An antibody Fv against UDP-glucose 4-epimerase

An aspartate at the end of a strand, just before the chain turns into a loop, marks the site considered here on UDP-glucose 4-epimerase from Paraburkholderia. Charged side chains lie around it, and a largely hydrophobic helix face runs nearby.

The target sequence: MTLKGTVDSDTWIVEAVTSPAPQGGFSCHIAIRQRAPEQAVCHAFDHHRTFVTETAAMLDGLREGMLWIDLMNRHAFHVQR

The starting Fv: VH: QVQLQQSDAELVKPGASVKISCKASGYTLTNDYMHWAKQKPEQGLEWIGYIDLSDGETKYNEKFKGKATLTADKSSSTAYMQLNSLTSEDSAVYFCKRGLTRHWGQGTTLTVSS VL: DIQMTQSPASLSVSVGETVTITCRASENVGFLVAWYQQKQGKSPQLLVYATSNLADGVPSRFSGSGSGTQYSLKINSLQSEDFGSYYCQHTLIYPSTFGGGTRLEIK

In silico complex, binder last:
Amino acid sequence: MTLKGTVDSDTWIVEAVTSPAPQGGFSCHIAIRQRAPEQAVCHAFDHHRTFVTETAAMLDGLREGMLWIDLMNRHAFHVQR
Amino acid sequence: QVQLQQSDAELVKPGASVKISCKASGYTLTNDYMHWAKQKPEQGLEWIGYIDLSDGETKYNEKFKGKATLTADKSSSTAYMQLNSLTSEDSAVYFCKRGLTRHWGQGTTLTVSS
Amino acid sequence: DIQMTQSPASLSVSVGETVTITCRASENVGFLVAWYQQKQGKSPQLLVYATSNLADGVPSRFSGSGSGTQYSLKINSLQSEDFGSYYCQHTLIYPSTFGGGTRLEIK
């Protein structure tokens, strides 16, 4: 059983796909795709936590992907905020 | 600048089929989703479905299964929606859209009239 | 399917006022709510995604908030160009659904 969630912006697509965890509960795989055709960056990772429900796993996975994008945008630390 | 250009308005008779096109300019449609939505006058918006432009995977709102068929031609950066067995309930403005929430085409008005 | 109940259906306000439009989801949609502005005869334009993230180019007088089943779009210091229709949308699961809309009219 899987659930797929998506959040998109002008430049990025974040997807979270759930799967049952071996020890019970649910985990998710997070994939990030860049929309720009000349510089398509793809990044993917598994969520380090498991969750009671598929929805919780998916939502937290989407948050992790959005955080990754936010950190990439601010990686140079040239913006003082 | 991303632009989605949809085909011209259509006036058709009940029982016919129509194929609405959506051509992207400003980028190649190879790593994205194309979504479609319906809007009737004075009514809300309805999500029809998507096609994943990377591999052709489609997903449909159950309400539109059998009514709508989504396809794409990567080489021309064009997505298509075919609507079959048209009735007056299909009269609406149809939008293509880049992704679930982002850039919308200008809309294609479909009028089904006897 | 998850229903989005949007209120008010219409609203008449003056330039400079603050406006709040609300959407209630029939089920918890997490944070996956988007808001759109649609001008007469035009396509919808994204204002907010994932509850509170402004789309590029959207003025900061727009803000989104909410959690669970209750979500709001707020427009501070309303400008004359803000009139039109507004829609919410949940993006949690397919089918994604939209609220019935809010027509914002300027007095």
């Amino acid at each position: 059983m899987t659930l797929k969630g998506t959040v998109d912006s002008d430049t990025w697509i974040v997807e979270a796909v759930t799967s049952p965890a071996p020890q019970g509960g649910f985990s998710c795989h997070i994939a990030i795709r860049q929309r720009a055709p000349e510089q398509a960056v793809c990044h993917a990772f598994d969520h380090h936590r498991t969750f009671v429900t598929e929805t919780a796993a998916m939502l937290d996975g989407l948050r992790e992907g959005m955080l990754w994008i936010d950190l990439m945008n601010r990686h140079a630390f040239h913006v003082q905020r | 600048q991303v632009q989605l250009q949809q085909s011209d308005a259509e006036l058709v008779k009940p029982g016919a089929s129509v194929k609405i096109s959506c051509k992207a300019s400003g980028y190649t449609l190879t790593n994205d989703y194309m979504h479609w939505a319906k809007q009737k006058p004075e009514q809300g918006l309805e999500w029809i479905g998507y096609i994943d432009l990377s591999d052709g995977e489609t997903k449909y709102n159950e309400k539109f299964k059998g009514k709508a068929t989504l396809t794409a031609d990567k080489s021309s950066s064009t997505a298509y929606m075919q609507l079959n067995s048209l009735t007056s309930e299909d009269s609406a403005v149809y939008f293509c859209k880049r992704g679930l929430t982002r850039h919308w085409g200008q809309g294609t008005t479909l009028t089904v009239s006897s | 399917d998850i229903q989005m109940t949007q209120s008010p259906a219409s609203l008449s306000v003056s330039v400079g006022e603050t406006v709040t439009i609300t959407c209630r989801a029939s089920e918890n949609v997490g944070f996956l709510v988007a808001w759109y502005q649609q001008k007469q005869g035009k396509s919808p334009q994204l204002l907010v995604y994932a509850t509170s993230n402004l789309a590029d180019g959207v003025p900061s007088r727009f803000s989104g908030s909410g959690s669970g089943t209750q979500y709001s779009l707020k427009i501070n210091s309303l400008q004359s160009e803000d009139f039109g229709s507004y829609y919410c949308q949940h993006t949690l699961i397919y089918p994604s659904t939209f609220g019935g809309g809010t027509r914002l009219e300027i007095k």

All structures were computed, and every effect on binding was judged from how a predicted interface scored, with nothing measured. Numbering runs sequentially along each chain. Binder residues are labelled VH or VL, and all others belong to the target. Each variant was compared with the template, the best design up to that point.

The first variant was VH Tyr33Arg + VH Leu100Ala + VL Leu32Asp. VH Tyr33 hydrogen-bonded to Lys4 and Glu15, the VH Leu100 backbone bonded to Asp8, and VL Leu32 rested against Leu59 and Leu62. Predicted affinity was lower, and no reliable pose emerged. Placing a charge against helix leucines may have been costly, though any of the substitutions could have contributed.

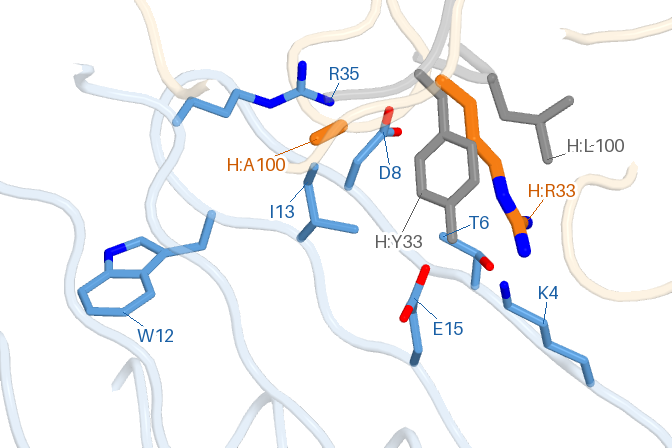
VH Tyr33Arg + VH Leu100Ala overlaid on the template's pose near Lys4, Asp8 and Glu15, with old side chains gray, new ones orange and target residues blue. In every panel, a dashed line is a polar contact in that particular model; a bond that most other predictions lack is treated as absent in the text.

In VH Asp52Glu + VL Leu92Met, the aspartate had no stable target contact and the leucine lay against Met58 and Leu59. Predicted affinity was essentially unchanged, so the template stayed. The glutamate grazed Arg33 and the methionine added Thr55, while VH Arg102 lost its salt bridge to Asp10. Both substitutions conserved their chemistry, which probably explains the tolerance.

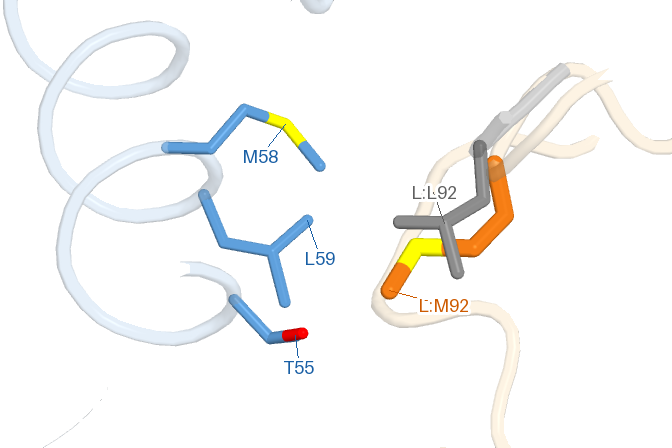
VL Leu92Met beside Thr55, Met58 and Leu59.

VH Asp32Ser + VL Leu32Met altered a salt bridge to Arg35 and the packing on Leu59 and Leu62. This variant was far inferior by the score and could not be placed with confidence. Serine cannot pair charges with arginine, and methionine, although hydrophobic, may fit less snugly than branched leucine.

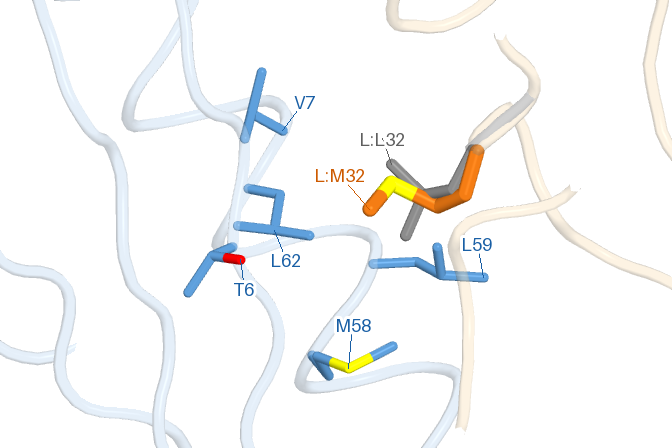
VL Leu32Met near Val7, Leu59 and Leu62.

Next came VL Thr51Asn + VL Ile93Leu. The threonine had no steady partner, and the isoleucine only brushed Leu3. The pair was predicted to boost binding and became the template. VL Leu93 now packed against Leu3, while VL Asn51 made no steady contact. Shifting the branch point outward plausibly improved the hydrophobic fit, even as VH Asn31 lost packing on Arg33 and VL Tyr49 on Val7.

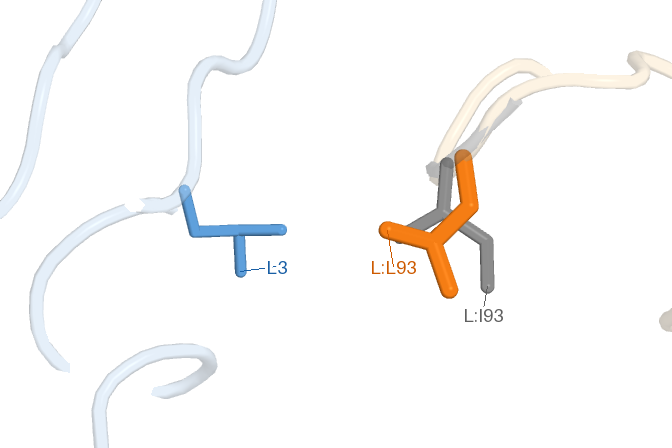
VL Ile93Leu next to Leu3.

VH Asn31Tyr + VH Arg102His + VL Tyr49Ala followed. The asparagine skimmed Ile13, Arg33 and Ala40, the arginine formed a salt bridge with Asp10, and the tyrosine leaned on Trp12. Predicted affinity was much lower, with no dependable pose. Shorter, mostly neutral histidine is a poor substitute for arginine beside an acid, but the other substitutions may share the blame.

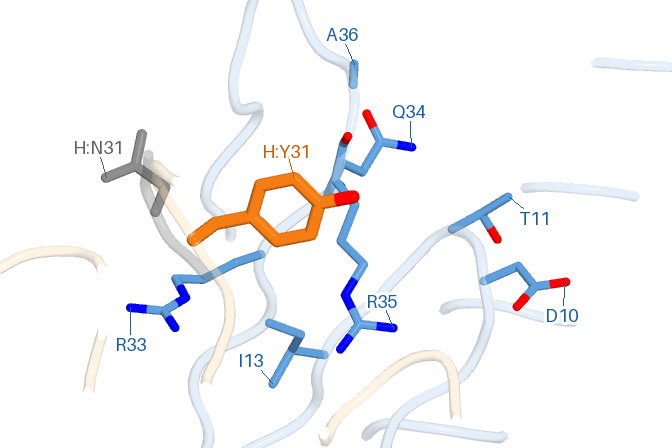
VH Asn31Tyr overlaid on the template's pose near Ile13, Arg33 and Arg35.

VH Thr101Arg + VH Arg102Tyr changed neighbors in CDR-H3, the threonine hydrogen-bonded to Asp8 and the arginine paired with Asp10. By the score the variant was greatly inferior, and its placement was uncertain. The loop kept its net charge, which suggests that position and shape matter more than simply offering these aspartates a cation.

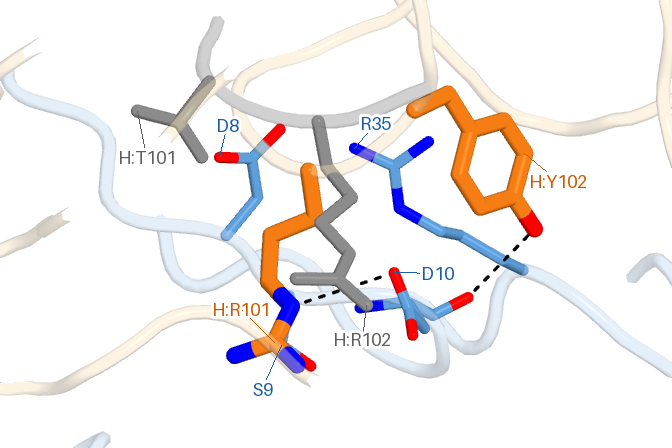
VH Thr101Arg + VH Arg102Tyr near Asp8, Ser9 and Asp10.

In VH Gly99Pro + VH Leu100Phe, the glycine lightly touched Asp8 and Arg35, and the leucine bonded to Asp8 through its backbone. The combination was predicted to diminish binding sharply and gave no convincing pose. Proline restricts backbone angles that glycine allows, so it may have distorted the loop, or the phenyl ring may have crowded it.

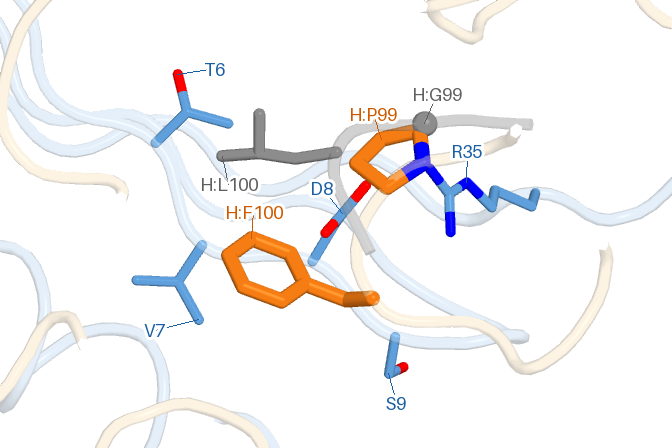
VH Gly99Pro + VH Leu100Phe overlaid on the template's pose near Thr6, Asp8 and Arg35.

VH Asp32Tyr + VH Leu100Arg replaced the acid paired with Arg35 and the leucine whose backbone held Asp8. Predicted affinity was far lower, and the Fv found no settled position. Removing an acid and adding a base may suit a surface bearing Lys4, Arg33 and Arg35 poorly.

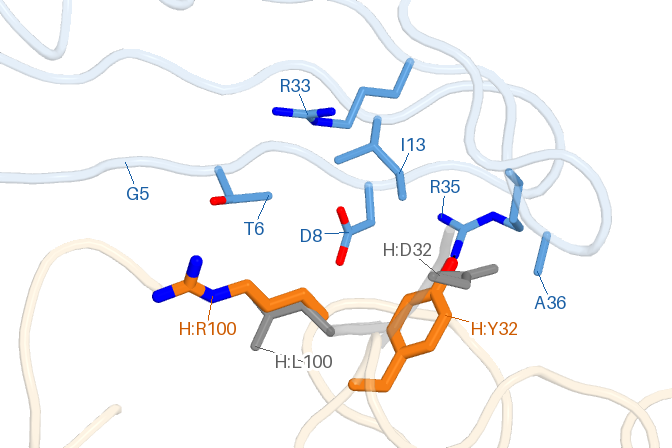
VH Asp32Tyr + VH Leu100Arg near Asp8, Arg33 and Arg35.

VH Ser54Leu + VH Leu100Glu changed that same leucine along with a serine that grazed Arg33. The variant was superior by the score, and both substitutions were carried forward. VH Glu100 kept the backbone bond to Asp8 and added a hydrogen bond to Thr6, while VH Leu54 packed against Arg33. VH Tyr33 also gained packing on Lys4, though VL Ala50 left Met66. A carboxylate can accept a bond from a threonine hydroxyl, and leucine can cover an arginine's hydrocarbon stem, so either could have helped.

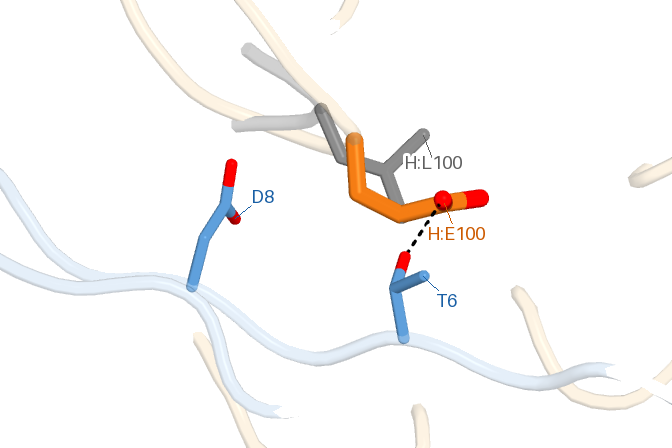
VH Leu100Glu beside Thr6 and Asp8.

VH Thr101Arg + VL Tyr94Phe involved the threonine bonded to Asp8 and a tyrosine in slight contact with Lys4 and Thr6. Predicted affinity was markedly lower. The new arginine merely brushed Asp8, the phenylalanine had no steady contact, and VH Arg102 lost packing on Asp8 and Asp10. A long side chain here probably disturbs its neighbor as well as forfeiting the hydrogen bond.

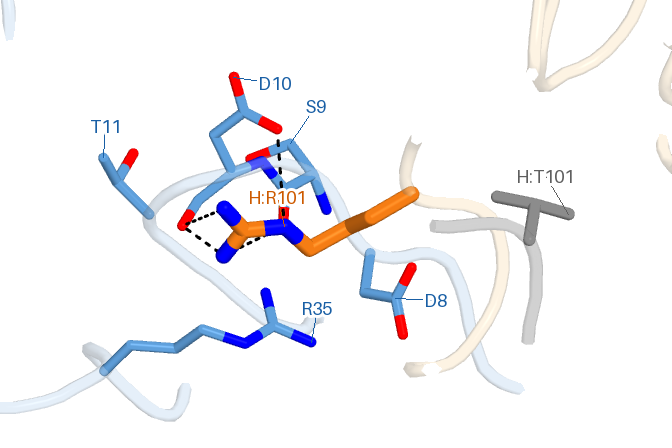
VH Thr101Arg near Asp8 and Asp10, with the earlier binder overlaid on the variant's pose.

In VH Thr58Ile + VL Asn53Lys + VL Asp56Gln, the threonine and asparagine lacked steady contacts, and the aspartate sat close to the like charge of Asp10. Predicted affinity was higher, making this the new template. VL Lys53 lay against Met66, VL Gln56 lightly touched Asp10, and VH Ile58 still had no stable partner. Relieved repulsion and added packing are both reasonable explanations.

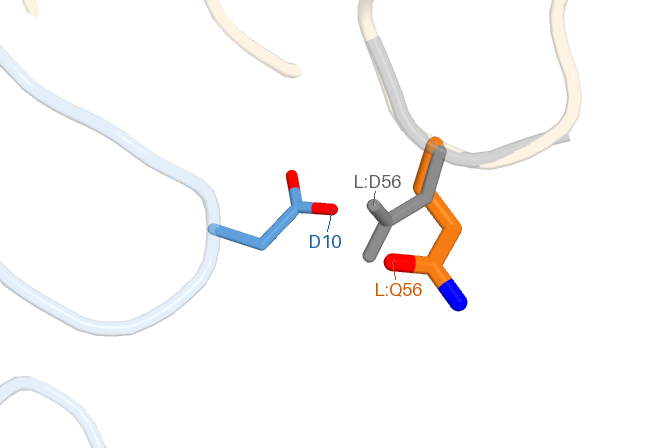
VL Asp56Gln beside Asp10.

VH Glu57Asp + VL Phe31Asp altered a salt bridge to Lys4 and a ring spanning Leu59, Leu62, Arg63 and Met66. It was predicted to diminish binding greatly. The salt bridge survived, but VL Asp31 made no steady contact, the pose shifted, and several VH contacts disappeared. Trading a broad nonpolar surface for a small charge was the likelier cause, despite the nearby Arg63.

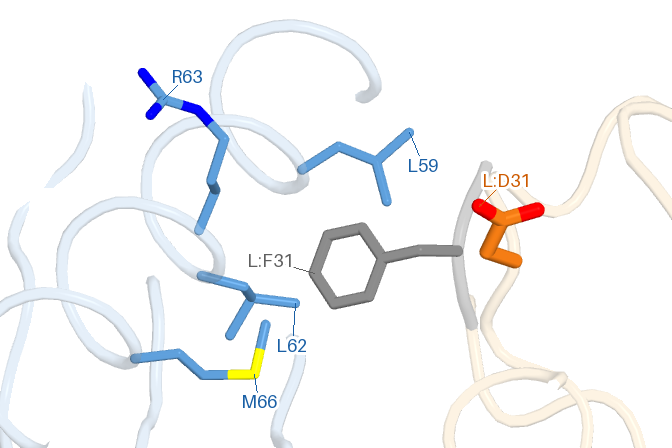
VL Phe31Asp near Leu59, Leu62, Arg63 and Met66.

VL Leu32Ala + VL Leu92Gly trimmed two leucines, the first touching Val7, Leu59 and Leu62, the second Met58 and Leu59. The result was far inferior by the score, without a trustworthy pose. Such small residues presumably left the hydrophobic helix face uncovered.

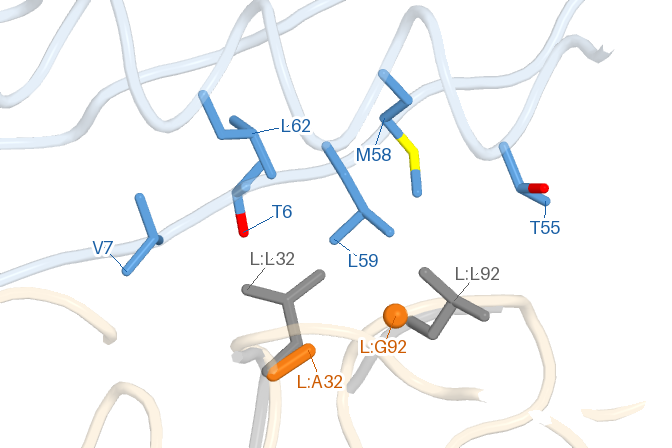
VL Leu32Ala + VL Leu92Gly overlaid on the template's pose near Val7, Met58, Leu59 and Leu62.

VL Phe31Ile + VL Tyr94Asn replaced the ring on the helix and the tyrosine skimming Lys4 and Thr6. Predicted affinity was lower. The isoleucine kept only Met66, the asparagine met Leu3, and VL Leu32 and VL Leu92 lost packing on Val7 and Leu59, respectively. Hydrophobicity alone seemed insufficient without the reach of a ring.

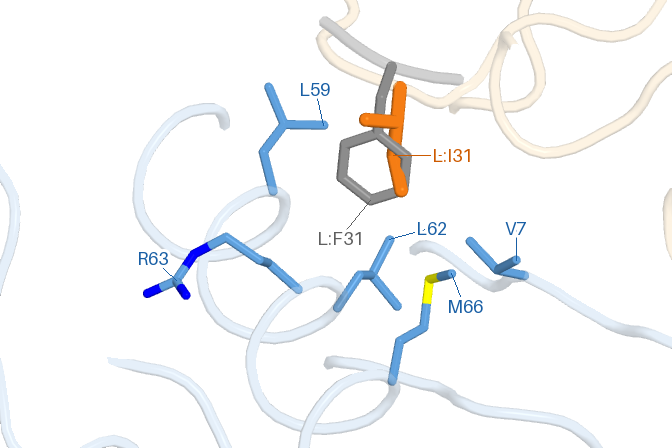
VL Phe31Ile near Leu59, Leu62, Arg63 and Met66.

VH Leu54Ser + VH Glu100Leu + VL Gln56Asp restored starting residues in place of a leucine packed on Arg33, a glutamate bonded to Thr6 and Asp8, and a glutamine grazing Asp10. The reversal was inferior by the score. The serine hydrogen-bonded to Arg33, but VH Leu100 only brushed Thr6 and Asp8, and VL Asp56 again faced Asp10. Lost hydrogen bonds and renewed repulsion fit the result, which supported the earlier substitutions as a group.

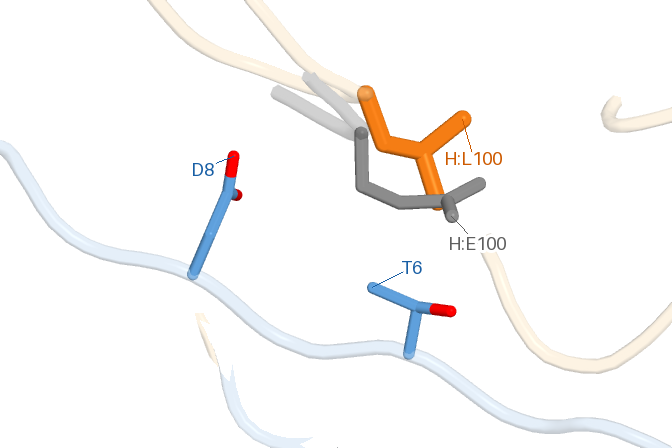
VH Glu100Leu beside Thr6 and Asp8.

In VH Arg102Ser + VL Phe31Trp, the arginine had lain along Asp8, Ser9 and Asp10, bonding to the Asp8 backbone and pairing with Asp10, while the phenylalanine covered the helix. Predicted affinity was much lower. The serine hardly reached that stretch, whereas the tryptophan kept the helix contacts and added Val7, which VL Leu32 lost. This points toward the missing arginine, though it does not clear the tryptophan.

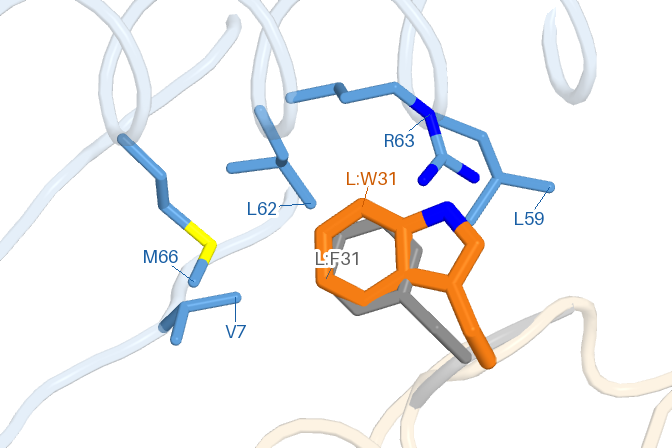
VL Phe31Trp near Val7, Leu59, Leu62, Arg63 and Met66.

VH Arg98Lys + VL Leu32His + VL Tyr49Gln changed an arginine packed on Arg35 despite their like charges, the leucine against Val7, Leu59 and Leu62, and a tyrosine resting on Ser9. The set was predicted to diminish binding severely, and no clear pose was found. Polar histidine probably suited the hydrophobic patch badly, but its effect was not isolated.

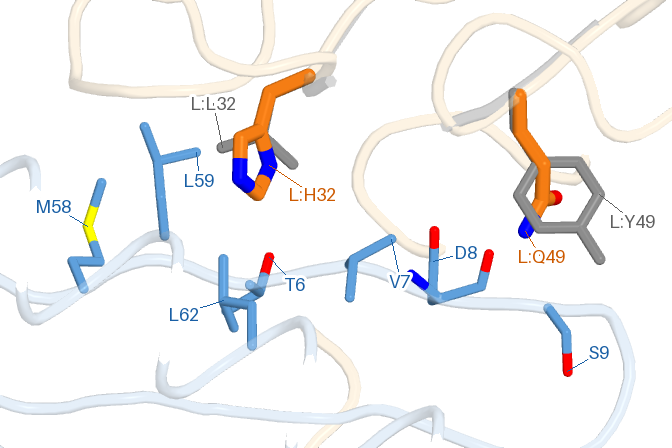
VL Leu32His + VL Tyr49Gln overlaid on the template's pose near Val7, Ser9, Leu59 and Leu62.

The best design overall carried VH Ser54Leu + VH Thr58Ile + VH Leu100Glu + VL Thr51Asn + VL Asn53Lys + VL Asp56Gln + VL Ile93Leu. It was far superior to the start by the score, and its interface was predicted with confidence.

Its sequence: VH: QVQLQQSDAELVKPGASVKISCKASGYTLTNDYMHWAKQKPEQGLEWIGYIDLLDGEIKYNEKFKGKATLTADKSSSTAYMQLNSLTSEDSAVYFCKRGETRHWGQGTTLTVSS VL: DIQMTQSPASLSVSVGETVTITCRASENVGFLVAWYQQKQGKSPQLLVYANSKLAQGVPSRFSGSGSGTQYSLKINSLQSEDFGSYYCQHTLLYPSTFGGGTRLEIK

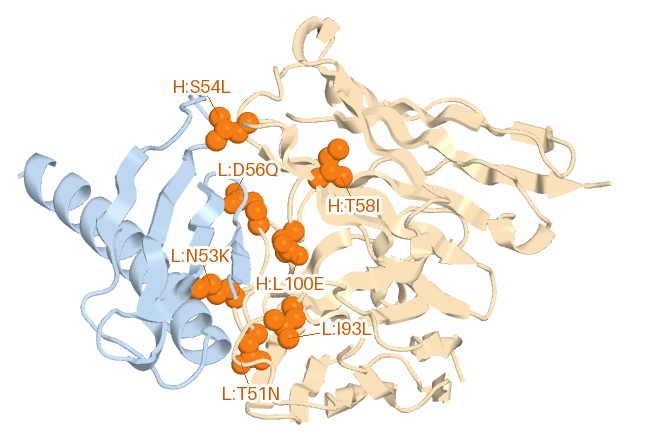
The whole final complex, with the target pale blue, the binder pale orange and side chains that differ from the start as orange spheres.

On this target, the predictions favor polar partners for the strands and loops and nonpolar cover for the helix, although every variant combined substitutions and individual roles remain inferences. Along Thr6 to Asp10, they favor glutamate at VH 100, a small hydroxyl-bearing threonine at VH 101 and arginine at VH 102. Around Lys4, Glu15, Arg33 and Arg35, the favored design offers tyrosine at VH 33, acids at VH 32, 52 and 57, and leucine at VH 54.

For the helix from Met58 to Met66, the predictions favor phenylalanine at VL 31, leucine at VL 32, and leucine or methionine at VL 92, with VL Lys53 against Met66 and VL Leu93 against Leu3 on the strand. They argue against small or charged residues in place of VL Phe31 and VL Leu32, an acid at VL 56 facing Asp10, proline or added bulk at VH 99 to 101, and giving up VH Asp32 or VH Arg102.